The target is human ferredoxin-fold anticodon-binding domain-containing protein 1 (FDXACB1).

Target sequence: LYPPCYVHDVSFWIDQKKGFDELEFHTVARAVSQDTIISIQFLSRFQHPKTQQVSLCYRLTYQTCDKALTQQQVASMQSQFRKEIQQHLYVIPR

Starting antibody Fv, with heavy (HC) and light (LC) chains each numbered sequentially: VH: QVQLVQSGAEVKKPGATVKISCKVSGYTFKDYYMHWVQQAPGKGLEWMGRVDPEDGHTKYDPKFQGRVTITADTSTDTAYMELSSLRSEDTAVYYCARDYYPDYPYWRYFDYWGQGTLVTVSS VL: DIVMTQSPDSLAVSLGERATINCKSSQSVLMRPDNKNYLAWYQQKPGQPPKLLIYYASTRESGVPDRFSGSGSGTDFTLTISSLQAEDVAVYYCQQYYGHPTFGQGTKLEQL

A model of the two together, with the target as the first chain:
Amino acid sequence: LYPPCYVHDVSFWIDQKKGFDELEFHTVARAVSQDTIISIQFLSRFQHPKTQQVSLCYRLTYQTCDKALTQQQVASMQSQFRKEIQQHLYVIPR
Amino acid sequence: QVQLVQSGAEVKKPGATVKISCKVSGYTFKDYYMHWVQQAPGKGLEWMGRVDPEDGHTKYDPKFQGRVTITADTSTDTAYMELSSLRSEDTAVYYCARDYYPDYPYWRYFDYWGQGTLVTVSS
Amino acid sequence: DIVMTQSPDSLAVSLGERATINCKSSQSVLMRPDNKNYLAWYQQKPGQPPKLLIYYASTRESGVPDRFSGSGSGTDFTLTISSLQAEDVAVYYCQQYYGHPTFGQGTKLEQL
């Protein structure tokens, strides 16, 4: 077992017209991390009181069972994930 | 006062193409997606796809991908659905339907529907 | 795809009595960020398009009589007509919109 796991939060503004596809969010996470993300937890919703823009925050837990992940590898996966959700889900990472 | 008015019934032979129109009034056409739903005799409702009239982007159900083309013409406030390579099982009533614009749902429910267009495919 | 299964396929109810229609999804349709069930109900009378009755599982669309109510959560949902009227004879469909739209097979409601 590789006991270390890494936890990273991602937050982003959603597009009000297009909306947010939570199933696709999970699909992108699994694809980018090659299933290294083992847990995706919704944390919070924020609606800006003046602009009415909505921001969502999710917590991602990275872990493997067959080799140790490094912080640099996880940071790279997290960076790529942030880019991919912007392209595929039309969100703006915070 | 929102209205979706579809073109009339059509009779087609297998292998042909049908194009159905849906003219809207009573709202700003480009602000809402336009969807198309199939209802075959003895079967329920099946979502076919949708178009964003503002930029022309589409999404299609895999069952219809490759045979369906959904378009929108904002100059005439009219959406179109074209279904090619028609088969006898495509005999159905086809509806256009407008979504509701809420904050979250990427996928939508439909608050206004056209009257339906019967397409009959027979040899 | 999220499969929607209604029960019963048909039922007959006397005027003034309660009608209950069930809808089950193959997976949860609860959207975590807003804590809402993404489920709608439609009424369809012969020769007419579907008419939206309920969205978010329990919110009535404007103009829909109070006798129509929706309930349930996650995967199990119910449409209830508290006191059947003659004009309520129709086919009823549930539809989820958590993923790409899919509909139940329909429930035919008849007057006894």

All structures and binding outcomes here were predicted by a model, and none was measured experimentally.

## Candidate 1: HC Pro105

With tyrosine in place of HC Pro105, predicted binding strength was higher than for the starting design. Proline had only grazed target Lys18, Gly19 and Phe20, whereas tyrosine packed against target Phe20 and hydrogen-bonded to Arg45. Next door, HC Tyr104 gained hydrogen bonds to target Gln47 and the Gln52 backbone. The benefit could have come from these contacts or from freeing the loop of proline's backbone constraint. This became the current lead.

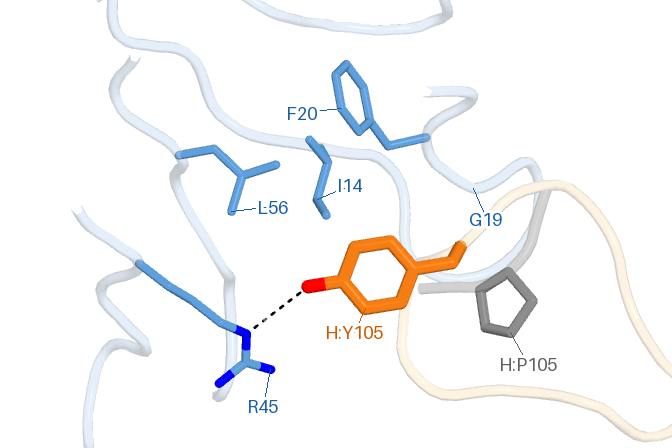
Tyrosine (new, orange) in place of HC Pro105 (old, gray), with target Ile14, Gly19, Phe20, Arg45 and Leu56 in blue. In every panel, a dashed line is a polar contact in that particular model; the text follows the consensus of the predictions, so the two can differ.

## Candidate 2: HC Arg108 and LC Arg32

In this model, glutamate in place of HC Arg108 and phenylalanine in place of LC Arg32 appeared to leave the antibody far worse at binding. HC Arg108 had hydrogen-bonded to the backbone of target Lys17, and LC Arg32 had rested against target Phe42. The variant could not be placed reliably on the target, so its contacts explained nothing, and neither replacement could be blamed alone. The current lead stayed.

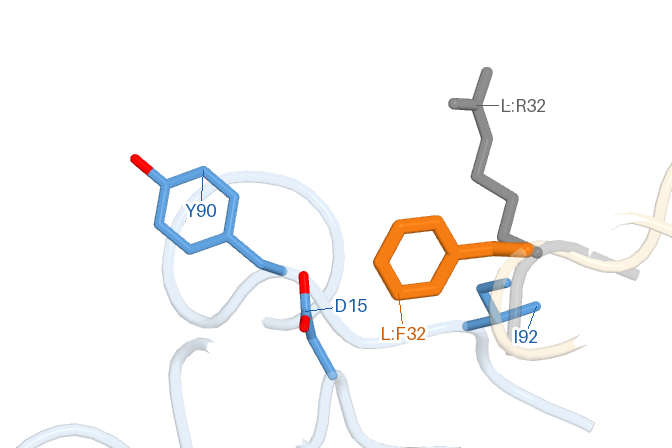
Phenylalanine in place of LC Arg32, with the old binder overlaid on the new pose and target Asp15, Tyr90 and Ile92 drawn.

## Candidate 3: HC Lys30 and LC Arg32

Aspartate in place of HC Lys30 plus histidine in place of LC Arg32, set against the current lead, was predicted to bind tighter. Histidine kept the contact with target Phe42 and also engaged target Glu22, through packing and both side-chain and backbone hydrogen bonds. HC Asp30 retained the backbone hydrogen bond to target Lys17, and its negative charge may have suited that lysine better. Either replacement could have mattered, and both were carried forward.

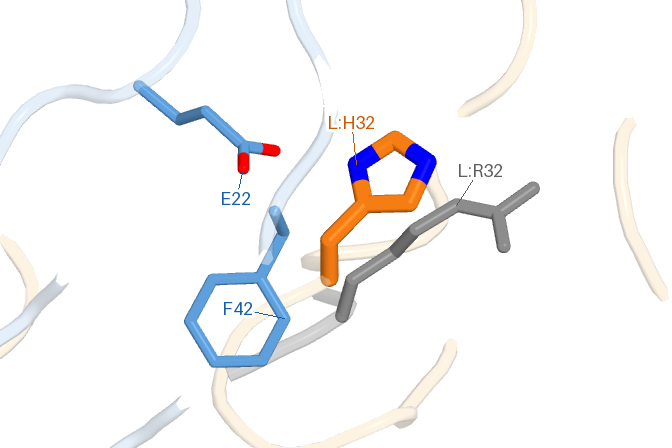
Histidine in place of LC Arg32, beside target Glu22 and Phe42.

## Candidate 4: HC Tyr104

Leucine in place of HC Tyr104 seemed to do little to predicted binding. Like tyrosine, it lay against target Ile14, Gln16 and Val54 and made a main-chain hydrogen bond with Phe20. The hydrogen bonds to target Gln16, Gln47 and Gln52 disappeared, suggesting that packing and the Phe20 bond mattered more, although new contacts with target Lys17 may have compensated. Tyrosine was kept.

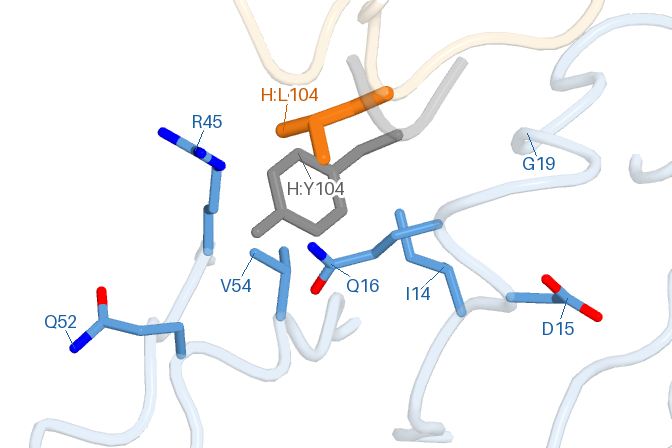
Leucine in place of HC Tyr104, among target residues including Ile14, Gln16, Gln52 and Val54.

## Candidate 5: LC Tyr98

With asparagine in place of LC Tyr98, computed binding strength was about level with the current lead. Tyrosine had hydrogen-bonded to target Glu22 and packed against Glu22 and Leu23, which the shorter asparagine scarcely reached. Those contacts apparently contributed less than the structure suggested. The replacement was not carried forward.

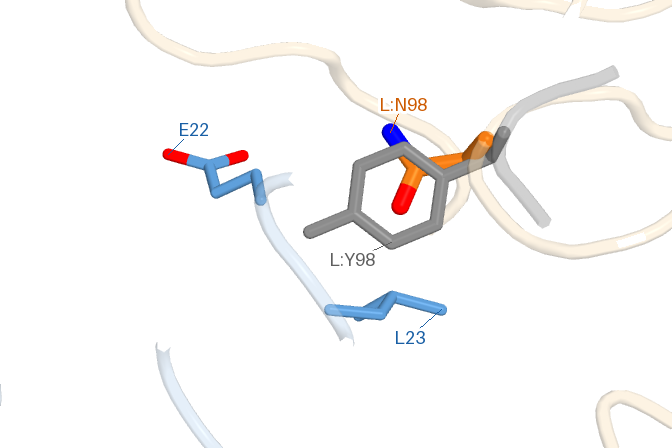
Asparagine in place of LC Tyr98, with target Glu22 and Leu23.

## Candidate 6: HC Tyr104

Isoleucine in place of HC Tyr104 probably left the antibody worse at binding in this model. It kept the packing against target Ile14, Gln16 and Val54 and the main-chain bond with Phe20, while losing tyrosine's other hydrogen bonds. Leucine had done the same at no clear cost, so these contacts did not explain the difference. Isoleucine branches closer to the backbone, which may have suited this loop less well. Tyrosine stayed.

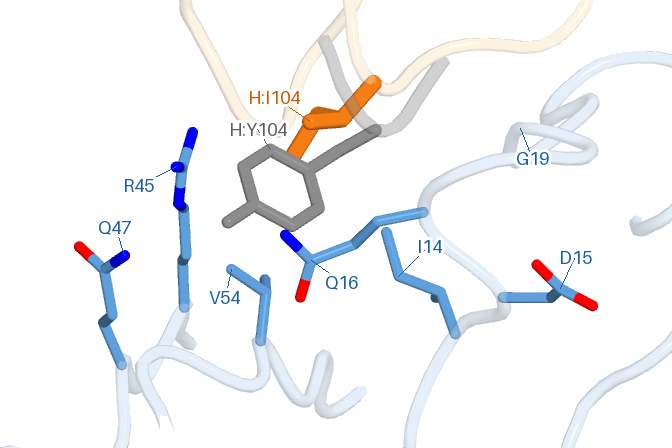
Isoleucine in place of HC Tyr104, among target residues including Ile14, Gln16, Gln47 and Val54.

## Candidate 7: HC Asp52

The variant with threonine in place of HC Asp52 and the current lead were predicted to bind about equally. Aspartate had formed salt bridges with target Lys17 and Lys18, while threonine made no consistent contact. HC Tyr33, however, picked up hydrogen bonds to the backbones of both lysines. That may have offset the loss, or the salt bridges may have been worth little, as is common near solvent. Aspartate was retained.

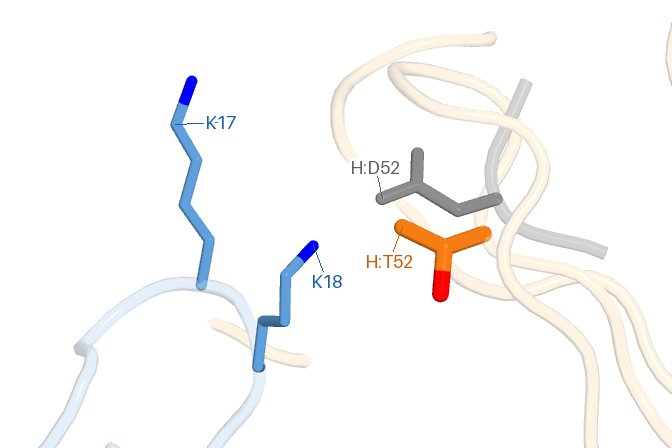
Threonine in place of HC Asp52, with target Lys17 and Lys18.

## Candidate 8: HC Tyr105

Serine in place of HC Tyr105 seemed to help predicted binding. It gave up tyrosine's packing against target Phe20 and hydrogen bond to Arg45, and only skimmed the surface. Other residues took over: HC Tyr104 engaged target Arg45, at the expense of its Gln16 and Gln52 contacts, and LC Met31 packed against target Phe20.

Since proline had also made little contact here, the earlier gain from tyrosine may have owed much to removing proline. A small residue without that rigid ring plausibly let its neighbours settle better. The serine variant became the current lead.

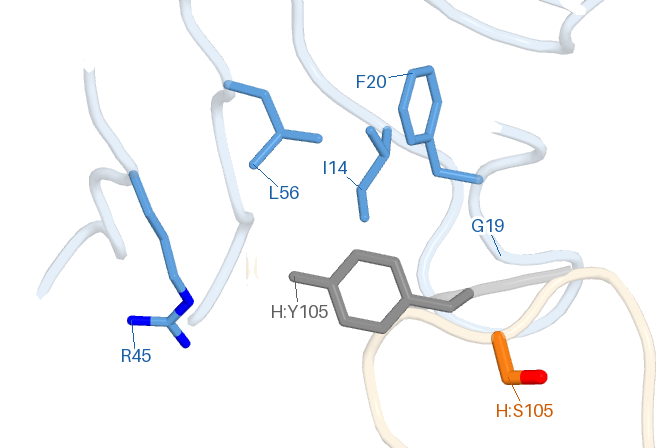
Serine in place of HC Tyr105, with target Ile14, Gly19, Phe20, Arg45 and Leu56.

## Candidate 9: LC His32

With valine in place of LC His32, modelled binding strength fell below that of the current lead. Valine preserved the packing against target Glu22 and Phe42 and the backbone hydrogen bond to Glu22, but its nonpolar side chain could not reproduce histidine's bond to that glutamate. This pointed to the side-chain hydrogen bond as useful, though LC Ile2 also lost contact with target Leu23. Histidine stayed.

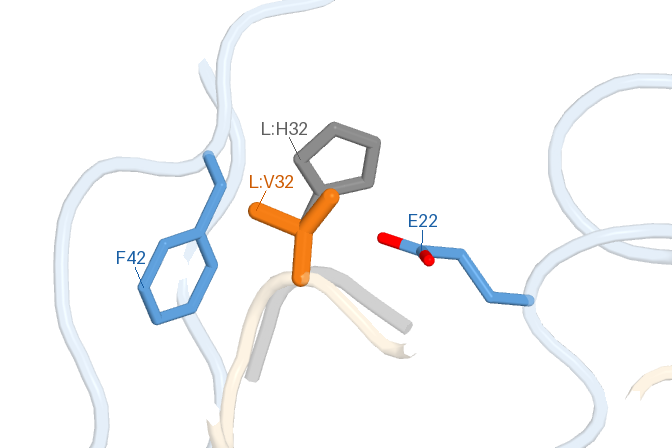
Valine in place of LC His32, beside target Glu22 and Phe42.

## Candidate 10: LC Met31

In this model, arginine in place of LC Met31 appeared to make the antibody a far poorer binder. Methionine had packed against target Phe20 and Glu22. Arginine kept the Glu22 contact and hydrogen-bonded to the Phe20 backbone, but no longer packed against Phe20, and HC Tyr104 lost contact with target Val54. A likely reading was that a charged group fitted badly beside the hydrophobic phenylalanine, even with a glutamate nearby. The current lead was unchanged.

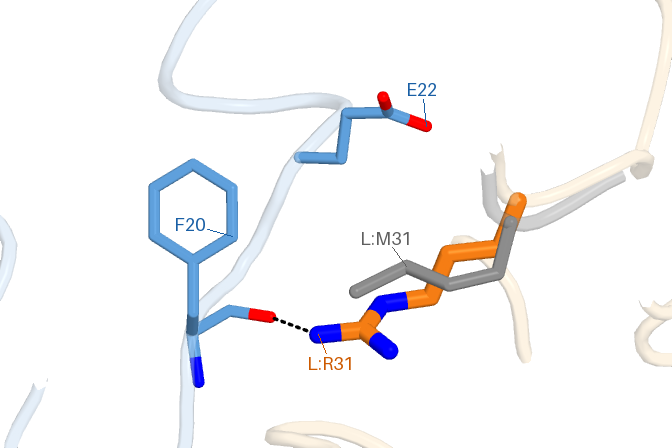
Arginine in place of LC Met31, beside target Phe20 and Glu22.

## Candidate 11: LC Met31

Tyrosine in place of LC Met31, compared with the current lead, gave slightly tighter predicted binding. Like arginine, it hydrogen-bonded to the backbone of target Phe20, but it also preserved methionine's packing against Phe20 and Glu22. A neutral ring tipped with a hydroxyl seemed able to add the polar contact without sacrificing the hydrophobic one. This became the current lead.

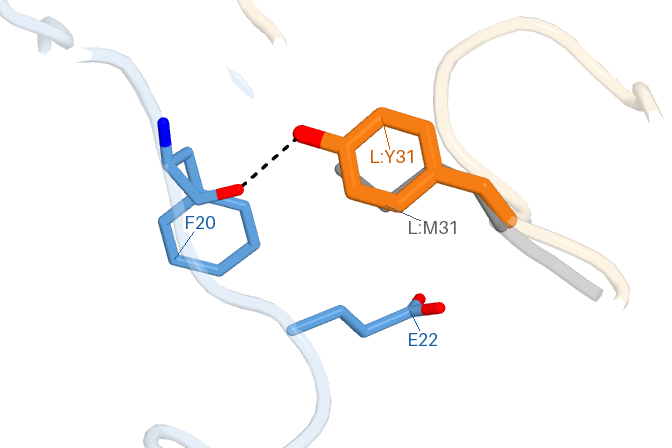
Tyrosine in place of LC Met31, beside target Phe20 and Glu22.

## Candidate 12: HC Tyr104 and LC Tyr31

Threonine in place of HC Tyr104 together with lysine in place of LC Tyr31 seemed to hurt predicted binding badly. Both tyrosines had packed against the target and hydrogen-bonded to its Phe20 backbone. Without them, the model found no trustworthy arrangement of the complex. Threonine branches like isoleucine and lysine is charged like arginine, echoing earlier results at these positions, but their effects could not be separated. Neither was kept.

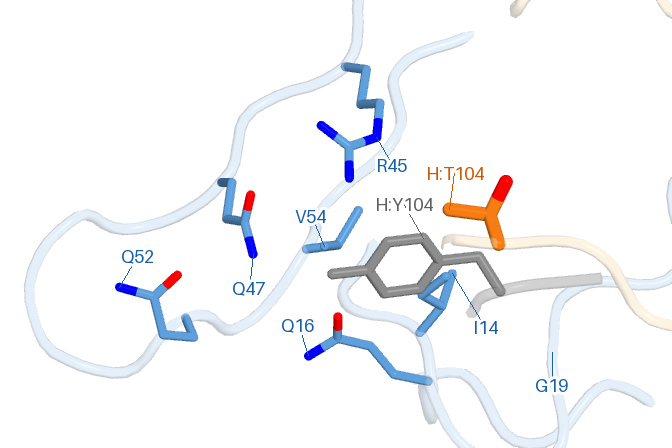
Threonine in place of HC Tyr104, with target residues including Ile14, Gln16, Arg45 and Val54.

## Candidate 13: HC Asp52 and HC Tyr101

With glutamine in place of HC Asp52 and tryptophan in place of HC Tyr101, expected binding strength was far lower than for the current lead. Glutamine reduced the salt bridge with target Lys18 to a hydrogen bond. Tryptophan lay against target Lys17, where tyrosine had made no lasting contact, and LC Pro33 lost its packing against target Phe42.

Losing the aspartate had been tolerated in candidate 7, which cast some suspicion on the bulky tryptophan, but neither replacement was tested alone. The contacts did not account for so large a drop, and the current lead stood.

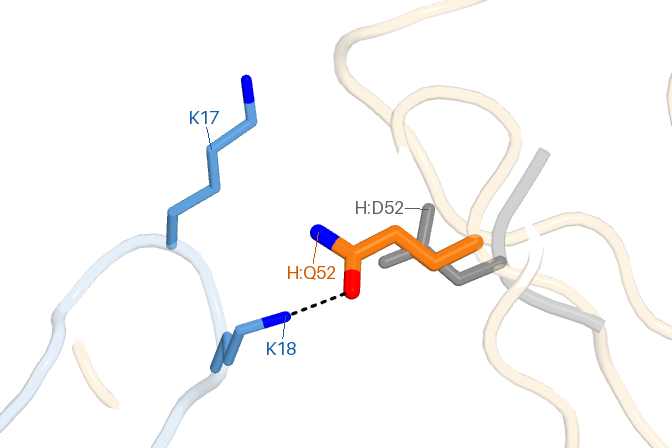
Glutamine in place of HC Asp52, with target Lys17 and Lys18.

## Candidate 14: HC Ser105

Threonine in place of HC Ser105 appeared to leave modelled binding no better or worse. Both residues only brushed target Lys18, Gly19 and Phe20, consistent with a position where a small polar side chain was enough. Serine was kept.

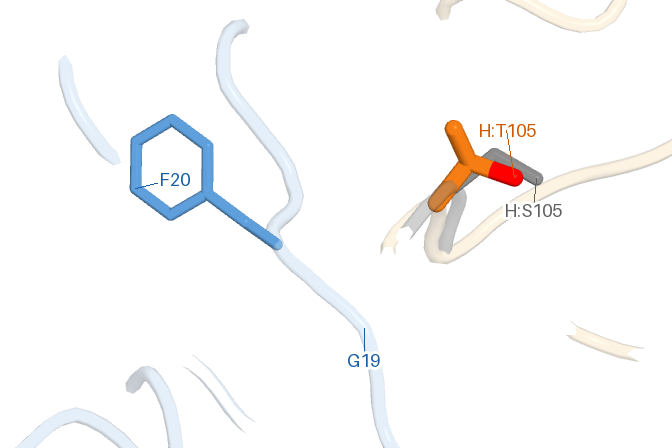
Threonine in place of HC Ser105, with target Gly19 and Phe20.

## What the predictions favored

The best design overall was candidate 11, predicted to bind far better than the start. It carried aspartate in place of HC Lys30, serine in place of HC Pro105, tyrosine in place of LC Met31 and histidine in place of LC Arg32.

Final sequence: VH: QVQLVQSGAEVKKPGATVKISCKVSGYTFDDYYMHWVQQAPGKGLEWMGRVDPEDGHTKYDPKFQGRVTITADTSTDTAYMELSSLRSEDTAVYYCARDYYPDYSYWRYFDYWGQGTLVTVSS VL: DIVMTQSPDSLAVSLGERATINCKSSQSVLYHPDNKNYLAWYQQKPGQPPKLLIYYASTRESGVPDRFSGSGSGTDFTLTISSLQAEDVAVYYCQQYYGHPTFGQGTKLEQL

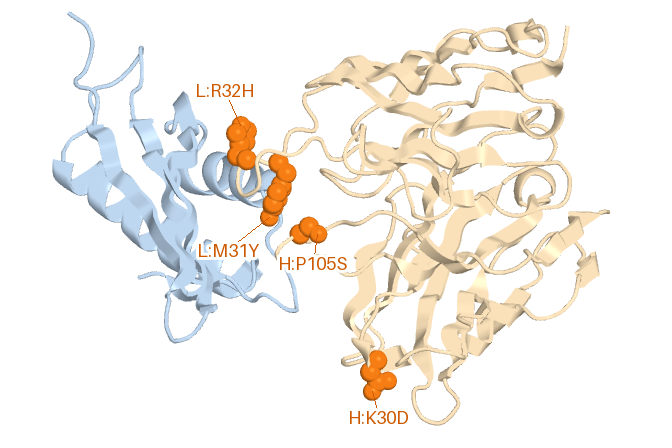
The final complex, with the target in pale blue, the binder in pale orange and side chains that differ from the start as orange spheres.

The predictions favored a binder that gripped the target around Phe20 and Glu22 with both chains. LC position 31 did best with an uncharged side chain that packed against both residues, with tyrosine slightly ahead of methionine. LC position 32 favored histidine, which hydrogen-bonded to target Glu22 while touching Phe42. HC position 104 accepted tyrosine or leucine against target Ile14, Gln16 and Val54, and HC position 105 did best with serine or threonine.

HC Tyr106, HC Trp107 and LC Pro33 also held the modelled interface, but were never varied. HC Asp52, Glu54 and Asp55 paired with target Lys17 and Lys18, although threonine at HC position 52 was tolerated, as was asparagine at LC position 98.

The predictions argued against positive charge at LC position 31, valine at LC position 32, proline at HC position 105 and, less certainly, branching near the backbone at HC position 104. Glutamate at HC position 108 with phenylalanine at LC position 32, and glutamine at HC position 52 with tryptophan at HC position 101, were strongly disfavored as pairs.